# Design review: a minibinder for a RelE/StbE toxin

The target is an addiction module toxin of the RelE/StbE family, from Pseudomonadota.

Target sequence: MELVWTPRARRAREEAIDYIAQDNPVAALGQLDEIERQTDMLIQHPEMGRPGRVEGTRELVISRTPFIVVYRLRPRARRIELIRFLHGAQQWPKT

Starting binder: DDDDDEDEEEVVAFFQDLLARQGYRGSFDLSTAKLYYRGLKSLLAAASKSPDFKSAADVFDYQVKKQGVSLSDKTYRFLREIIAKMQ

Co-folded model of the target and the binder:
Amino acid sequence: MELVWTPRARRAREEAIDYIAQDNPVAALGQLDEIERQTDMLIQHPEMGRPGRVEGTRELVISRTPFIVVYRLRPRARRIELIRFLHGAQQWPKT
Amino acid sequence: DDDDDEDEEEVVAFFQDLLARQGYRGSFDLSTAKLYYRGLKSLLAAASKSPDFKSAADVFDYQVKKQGVSLSDKTYRFLREIIAKMQ
């Protein structure tokens, strides 16, 4: 089972981490570590996130950060696709 | 902008050398590696202005402790190895 960040989710994570790093590089490194550690758990526990607000997706709340990762399972491709990276207050999908 | 290309080459070369020597487990995707590298460079640049520190690793240890940042043991060791190579 392979874990893949889609380009959009990858860019959102980069923007979020770079924003934190402007004022606090050490905190940014810590939050990046939490994101990597907790999303890596999906390889062994692909259904650990909650059912997502969009059908066919799941959401992993990243503990000790304000972030949520939206993901979907692609069993035939043996992939877990991380499709969105959201701040907890961020609206998605836009309604 | 051309800086992005040089940063990528620098990051690739650095990680290739580190992985060859250390047997670091886990393949970072390139975007994750760039984020770690940029954060560490910024930390080291700010800290190099402190005459009381003898090494970049001491600066890293101090800043992690002072800010109370929680890092996994694996990430902490990895970042320290990067810092040692950057000196």
């Amino acid at each position: 089972m392979e874990l893949v960040w889609t380009p959009r989710a990858r860019r959102a994570r980069e923007e979020a981490i770079d924003y934190i790093a402007q004022d606090n590089p050490v905190a940014a490194l810590g939050q990046l570590d939490e994101i990597e550690r907790q999303t890596d758990m999906l390889i062994q526990h692909p259904e650990m996130g909650r059912p997502g607000r969009v059908e066919g997706t799941r959401e992993l709340v990243i503990s000790r950060t304000p972030f949520i990762v939206v993901y979907r399972l692609r069993p035939r491709a043996r992939r877990i696709e991380l499709i969105r990276f959201l701040h907890g207050a961020q609206q998605w999908p836009k309604t | 902008d051309d800086d992005d290309d040089e940063d990528e080459e620098e990051v690739v070369a650095f990680f290739q050398d580190l992985l060859a020597r250390q047997g670091y487990r886990g393949s970072f995707d390139l975007s994750t590696a760039k984020l770690y590298y940029r954060g560490l460079k910024s930390l080291l640049a700010a800290a190099s202005k402190s005459p009381d520190f003898k090494s970049a690793a001491d600066v890293f240890d101090y800043q992690v402790k002072k800010q109370g940042v929680s890092l996994s043991d694996k990430t902490y060791r990895f970042l320290r190895e990067i810092i040692a190579k950057m000196q």

All structures and binding effects here are computed predictions, and none is an experimental finding.

## Helix 2 and the loop after helix 3

Provided the binder's Leu35 is mutated to Thr, its hold on the target is predicted to loosen sharply. In the starting design, the first parent, this helix 2 leucine packs against the target's Glu14, Ile17 and Leu32. The variant has no reliable bound arrangement, plausibly because threonine is too short and polar to fill that space.

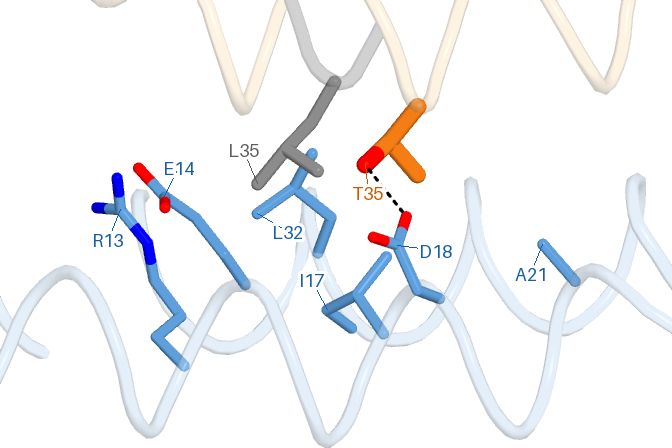
Leu35 to Thr near the target's Glu14, Ile17 and Leu32, with the old side chain gray, the new one orange and target residues blue. Dashes in these pictures mark polar contacts in a single prediction; some don't hold up in repeat predictions, and the text doesn't count them.

Following mutation of Ser70 to Lys, the binder is expected to bind about as strongly as before. This loop position only grazes the target's Asp33 with either side chain, so the added positive charge finds no steady partner. The parent stays.

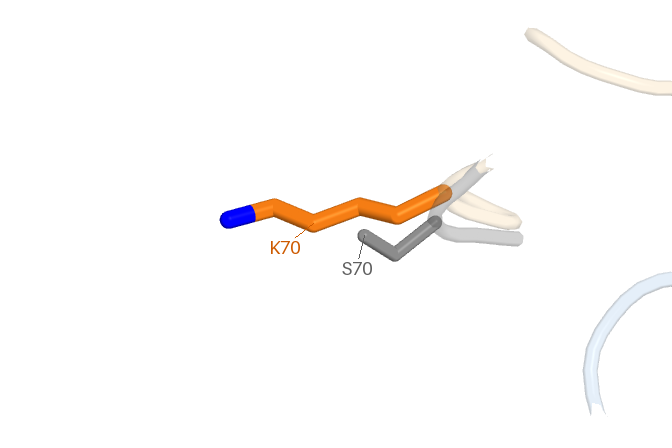
Ser70 to Lys, with no target residue close enough to be drawn.

Ser31 to Gly with Ser70 to Ile yields a binder predicted to grip less firmly than the parent. Ser31 lies against the target's Arg10 and hydrogen-bonds to its Arg13, while Ser70 is peripheral. The variant cannot be placed with confidence. Glycine removes the hydroxyl and may destabilize helix 2, but neither mutation is tested alone.

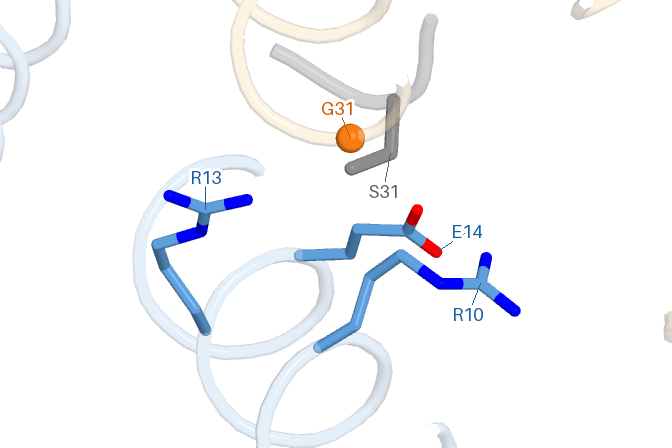
Ser31 to Gly, beside the target's Arg10, Arg13 and Glu14.

The modeled complex suggests that Tyr36 to Asp greatly loosens binding. The parent's helix 2 tyrosine rests on the target's Leu32, whereas the variant finds no dependable fit. Aspartate probably both removes a broad packing surface and brings negative charge toward the target's Asp33 and Glu36.

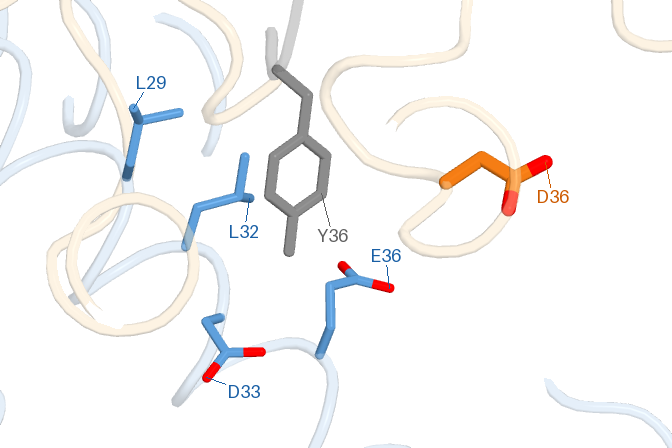
Tyr36 to Asp, laid onto the parent's pose near the target's Leu29, Leu32, Asp33 and Glu36.

With Thr32 to Leu, the binder is a much weaker predicted hit than the parent. Thr32, on helix 2, hydrogen-bonds to the target's Arg13 and packs against its Glu36. With leucine the placement becomes uncertain, and one possibility is that the longer side chain crowds a tight spot.

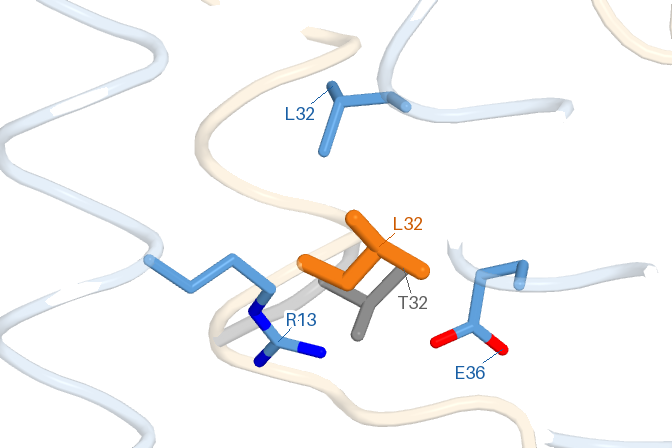
Thr32 to Leu, among the target's Arg13, Leu32 and Glu36.

## Side chains along helices 2 and 3

Provided Ser31 is mutated to Glu, the binder's hold is predicted to tighten. Glutamate still packs against the target's Arg10, though it gives up the hydrogen bond to Arg13 and sits near the like-charged Glu14. Meanwhile the binder's Asp29 gains a salt bridge to Arg10. Better pairing with this arginine may outweigh those costs. The variant becomes the parent.

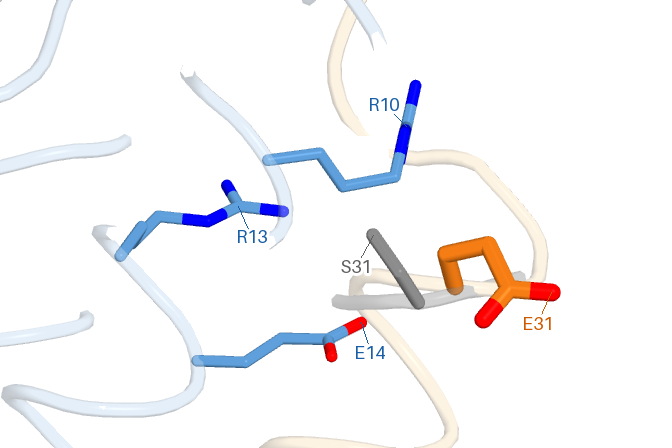
Ser31 to Glu, beside the target's Arg10, Arg13 and Glu14.

Following Gln67 to Leu, predicted binding is much weaker. The helix 3 glutamine hydrogen-bonds to the target's Asn24 and packs against its Val26. Leucine merely brushes these residues and Ala27, and the binder's Ser72 loses its backbone hydrogen bond to the target's Asp33. The site appears to need the amide, which leucine cannot mimic.

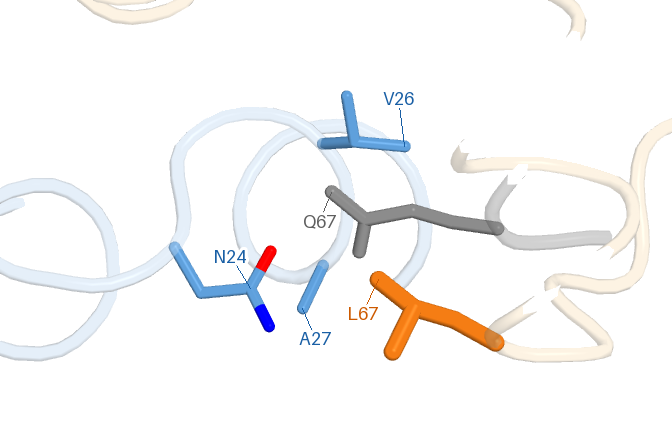
Gln67 to Leu, near the target's Asn24, Val26 and Ala27.

Tyr36 to Glu yields a binder expected to grip far less firmly than the parent. Here the tyrosine packs against the target's Leu32 and Glu36, and without it no convincing complex emerges. Glutamate is longer than aspartate but fares similarly, consistent with a carboxylate being a poor substitute for a ring on this partly acidic surface.

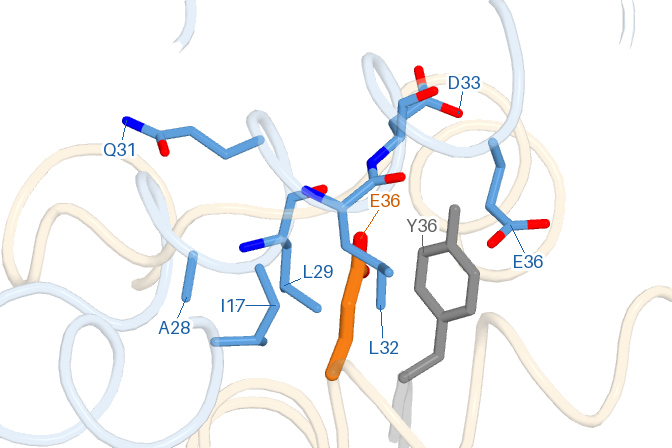
Tyr36 to Glu, laid onto the parent's pose near the target's Leu29, Leu32, Asp33 and Glu36.

## Helix 2 from end to end, and the loop before it

The modeled complex suggests that Gly26 to Pro with Ala46 to Gln tightens binding. The loop glycine scarcely reaches the target's Leu3, whereas proline packs against its Ile43 and may stiffen the loop. On helix 2, Ala46 has no steady partner, but glutamine reaches the target's Pro25.

Some packing disappears elsewhere: the binder's Leu35 leaves the target's Ile17, and its Leu43 and Gln67 leave Val26. The new contacts seem to compensate, although the credit cannot be divided between the mutations. Both are carried forward.

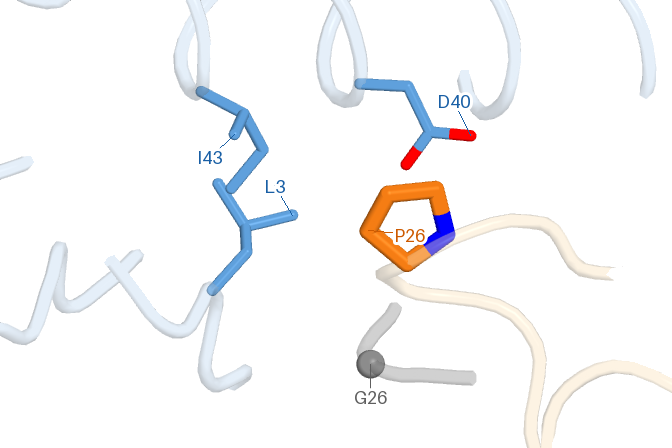
Gly26 to Pro, with the target's Leu3, Asp40 and Ile43.

With Glu31 to Ser, the binder is a predicted hit comparable to the parent. Serine keeps the packing against the target's Arg10 and restores the hydrogen bond to Arg13, while the binder's Leu35 regains the target's Ile17. Glutamate's earlier advantage thus appears to depend on the surrounding sequence. The parent keeps Glu31.

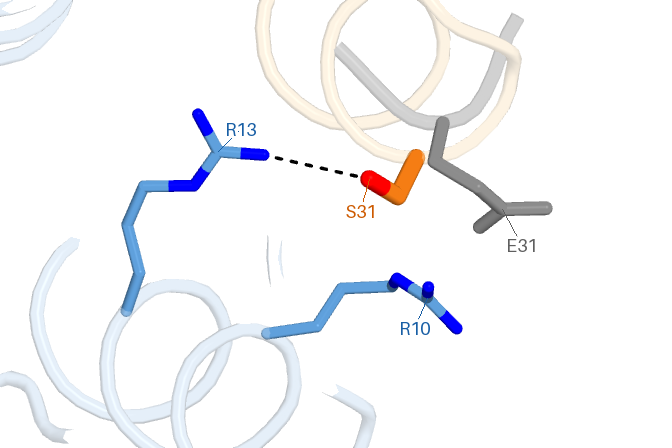
Glu31 to Ser, beside the target's Arg10 and Arg13.

Provided Glu31 to Ile and Arg38 to Trp are both present, the binder's modeled hold loosens drastically. In the parent, Glu31 lies against the target's Arg10, and Arg38 forms salt bridges with its Glu14 and Asp18. The variant has no trustworthy docked position. Each mutation presents a bulky, largely nonpolar group to charged partners, so either or both could be responsible.

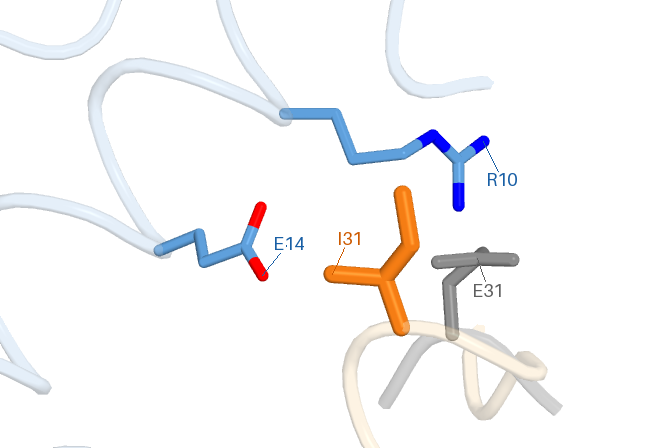
Glu31 to Ile, beside the target's Arg10 and Glu14.

Following Leu43 to Met, the binder is predicted to bind more weakly. Leucine packs against the target's Pro25, and methionine touches Val26 as well. The binder's Gln67 also regains Val26 and its Ser72 hydrogen-bonds to the target's Asp33, while Glu31 slips off the target's Arg10. These mostly added contacts do not readily explain the decline, and Leu43 stays.

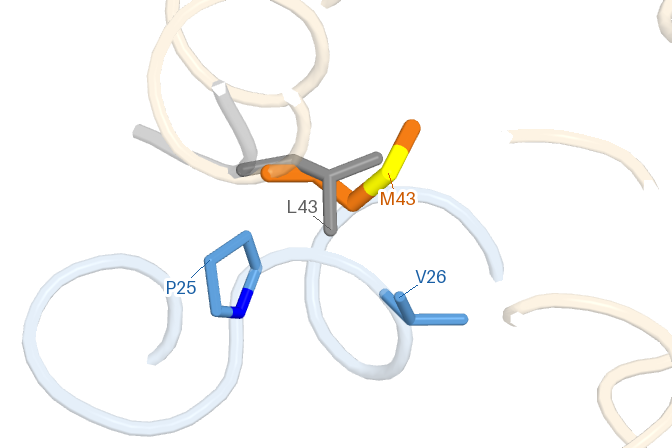
Leu43 to Met, against the target's Pro25 and Val26.

## Around the target's Asp33

Leu71 to Ile yields a binder expected to grip about as firmly as the parent. This loop side chain shifts its packing from the target's Asp33 to Gly30. The binder's Ser72 gains a hydrogen bond to Asp33, while its Ser27 loses touch with the target's Leu3. The exchange looks even, and the parent is unchanged.

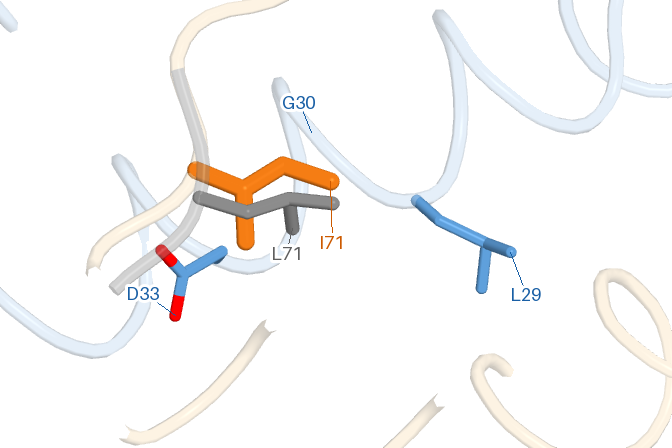
Leu71 to Ile, near the target's Leu29, Gly30 and Asp33.

The modeled complex suggests that Thr75 to Leu tightens binding. Threonine, on helix 4, both hydrogen-bonds to and packs against the target's Asp33, and leucine keeps only the packing. The contacts alone do not account for the gain, though leucine's greater helix preference and nonpolar surface could contribute. This variant is the new parent.

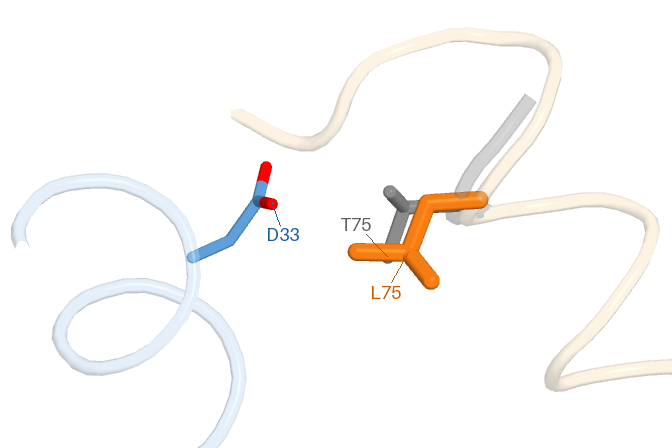
Thr75 to Leu, against the target's Asp33.

## The middle of helix 2 and its neighbors

With Leu35 to Thr and Gln63 to Glu, the binder is a far weaker predicted hit than the parent. Leu35 now packs against the target's Arg13, Glu14 and Leu32, and Gln63, on helix 3, against its Val26. No well-defined complex results. The earlier behavior of threonine at position 35 makes it the likelier cause.

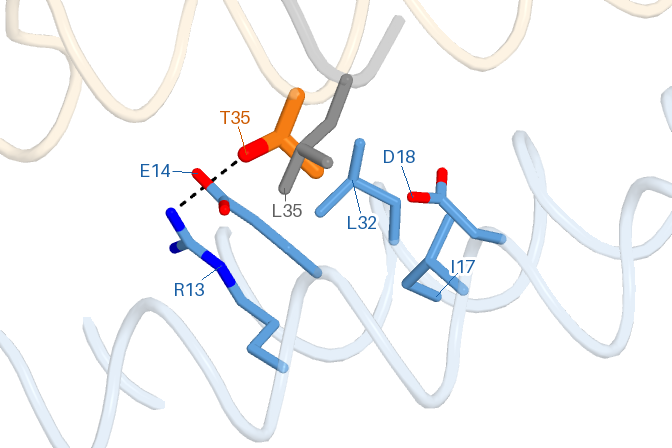
Leu35 to Thr in the paired variant, near the target's Arg13, Glu14, Ile17 and Leu32.

Provided Leu35 to Thr is the only mutation, the predicted hold still loosens severely. The leucine's packing against the target's Arg13, Glu14 and Leu32 again gives way to an uncertain arrangement. This mutation is therefore enough to explain the previous result, which says little about Glu63. Leu35 remains in the parent.

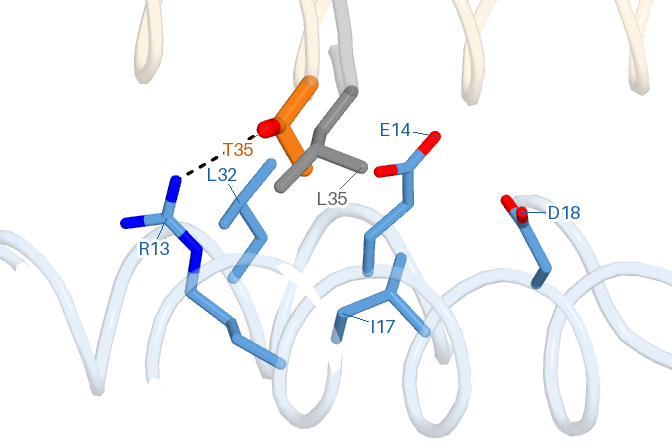
Leu35 to Thr alone, near the target's Arg13, Glu14, Ile17 and Leu32.

Following Arg38 to Ala with Ser72 to Lys, the binder is expected to bind much more weakly. Arg38 pairs with the target's Glu14 and Asp18, while the loop residue Ser72 now only skims its Asp33. The variant settles into no credible position. Losing the salt bridges is a plausible cause, but Arg38 is not mutated alone, so the lysine may share responsibility.

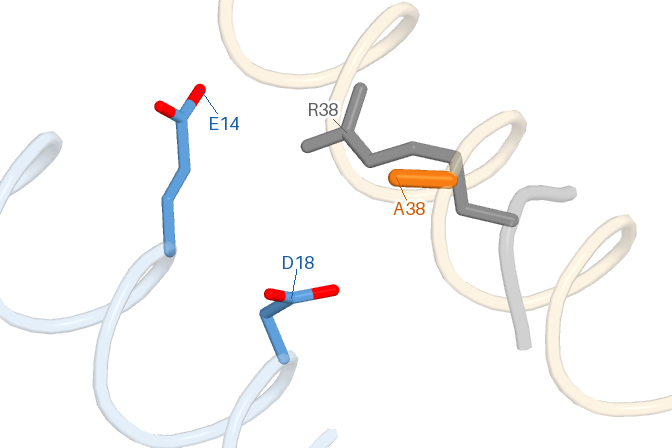
Arg38 to Ala, facing the target's Glu14 and Asp18.

Thr32 to Val with Gln63 to Glu yields a binder predicted to grip more firmly than the parent. Valine keeps the packing against the target's Glu36 without the hydrogen bond to Arg13, and Glu63 rests on the target's Val26 as glutamine did. Elsewhere, the binder's Pro26 gains contact with the target's Asp40, and its Leu43 regains Val26.

Valine nearly matches threonine in shape, so the contrast with leucine suggests that size matters more than the hydroxyl at position 32. Neither mutation can take sole credit, and both are kept.

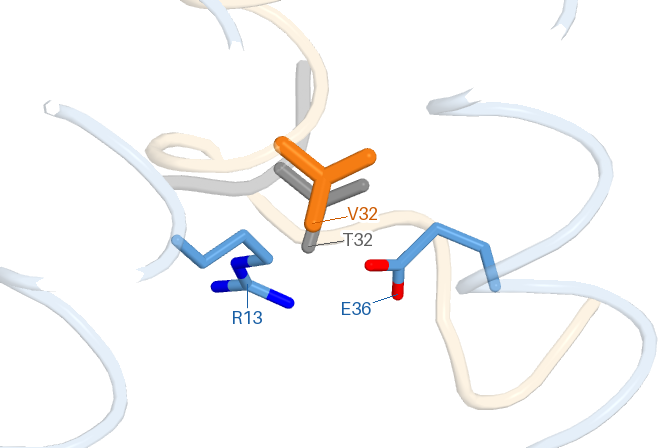
Thr32 to Val, near the target's Arg13 and Glu36.

## The resulting complex

That last variant is the best overall, with a confidently modeled interface and far stronger predicted binding than the start. It carries Gly26 to Pro, Ser31 to Glu, Thr32 to Val, Ala46 to Gln, Gln63 to Glu and Thr75 to Leu.

Final binder: DDDDDEDEEEVVAFFQDLLARQGYRPSFDLEVAKLYYRGLKSLLAQASKSPDFKSAADVFDYEVKKQGVSLSDKLYRFLREIIAKMQ

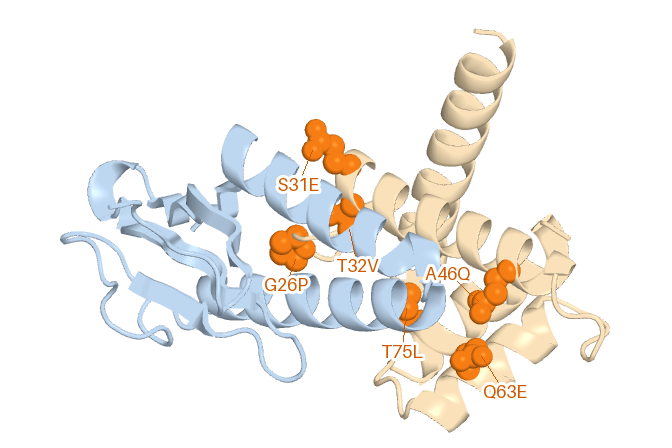
The final complex, with the target pale blue, the binder pale orange and side chains that differ from the start as orange spheres.

## What the target wants

The predictions favor a binder whose helix 2 presents Leu35 and Tyr36 to the target's Leu32 and its neighbors, with a compact side chain such as valine at position 32. Polar partners flank this core. Glu31 forms a salt bridge with the target's Arg10 in the final model, although serine does about as well in one background. Arg38 pairs with the target's Glu14 and Asp18, and Gln67 offers its amide to the target's Asn24.

At the edges, the models favor the binder's Leu43 and Gln46 against the target's Pro25, Pro26 against the target's Asp40 and Ile43, and Leu75 beside the target's Asp33. The support for Pro26, Val32, Arg38, Gln46 and Glu63 comes only from paired mutations. The binder's Arg25 and Ser27 also engage the target's Asp40 but remain untested, while its loop tolerates Lys70 or Ile71.

The predictions argue against threonine at binder position 35, an acid at 36, leucine at 32 or 67, and methionine at 43. More tentatively, they discourage stripping the polar side chain from position 31 or the positive charge from position 38.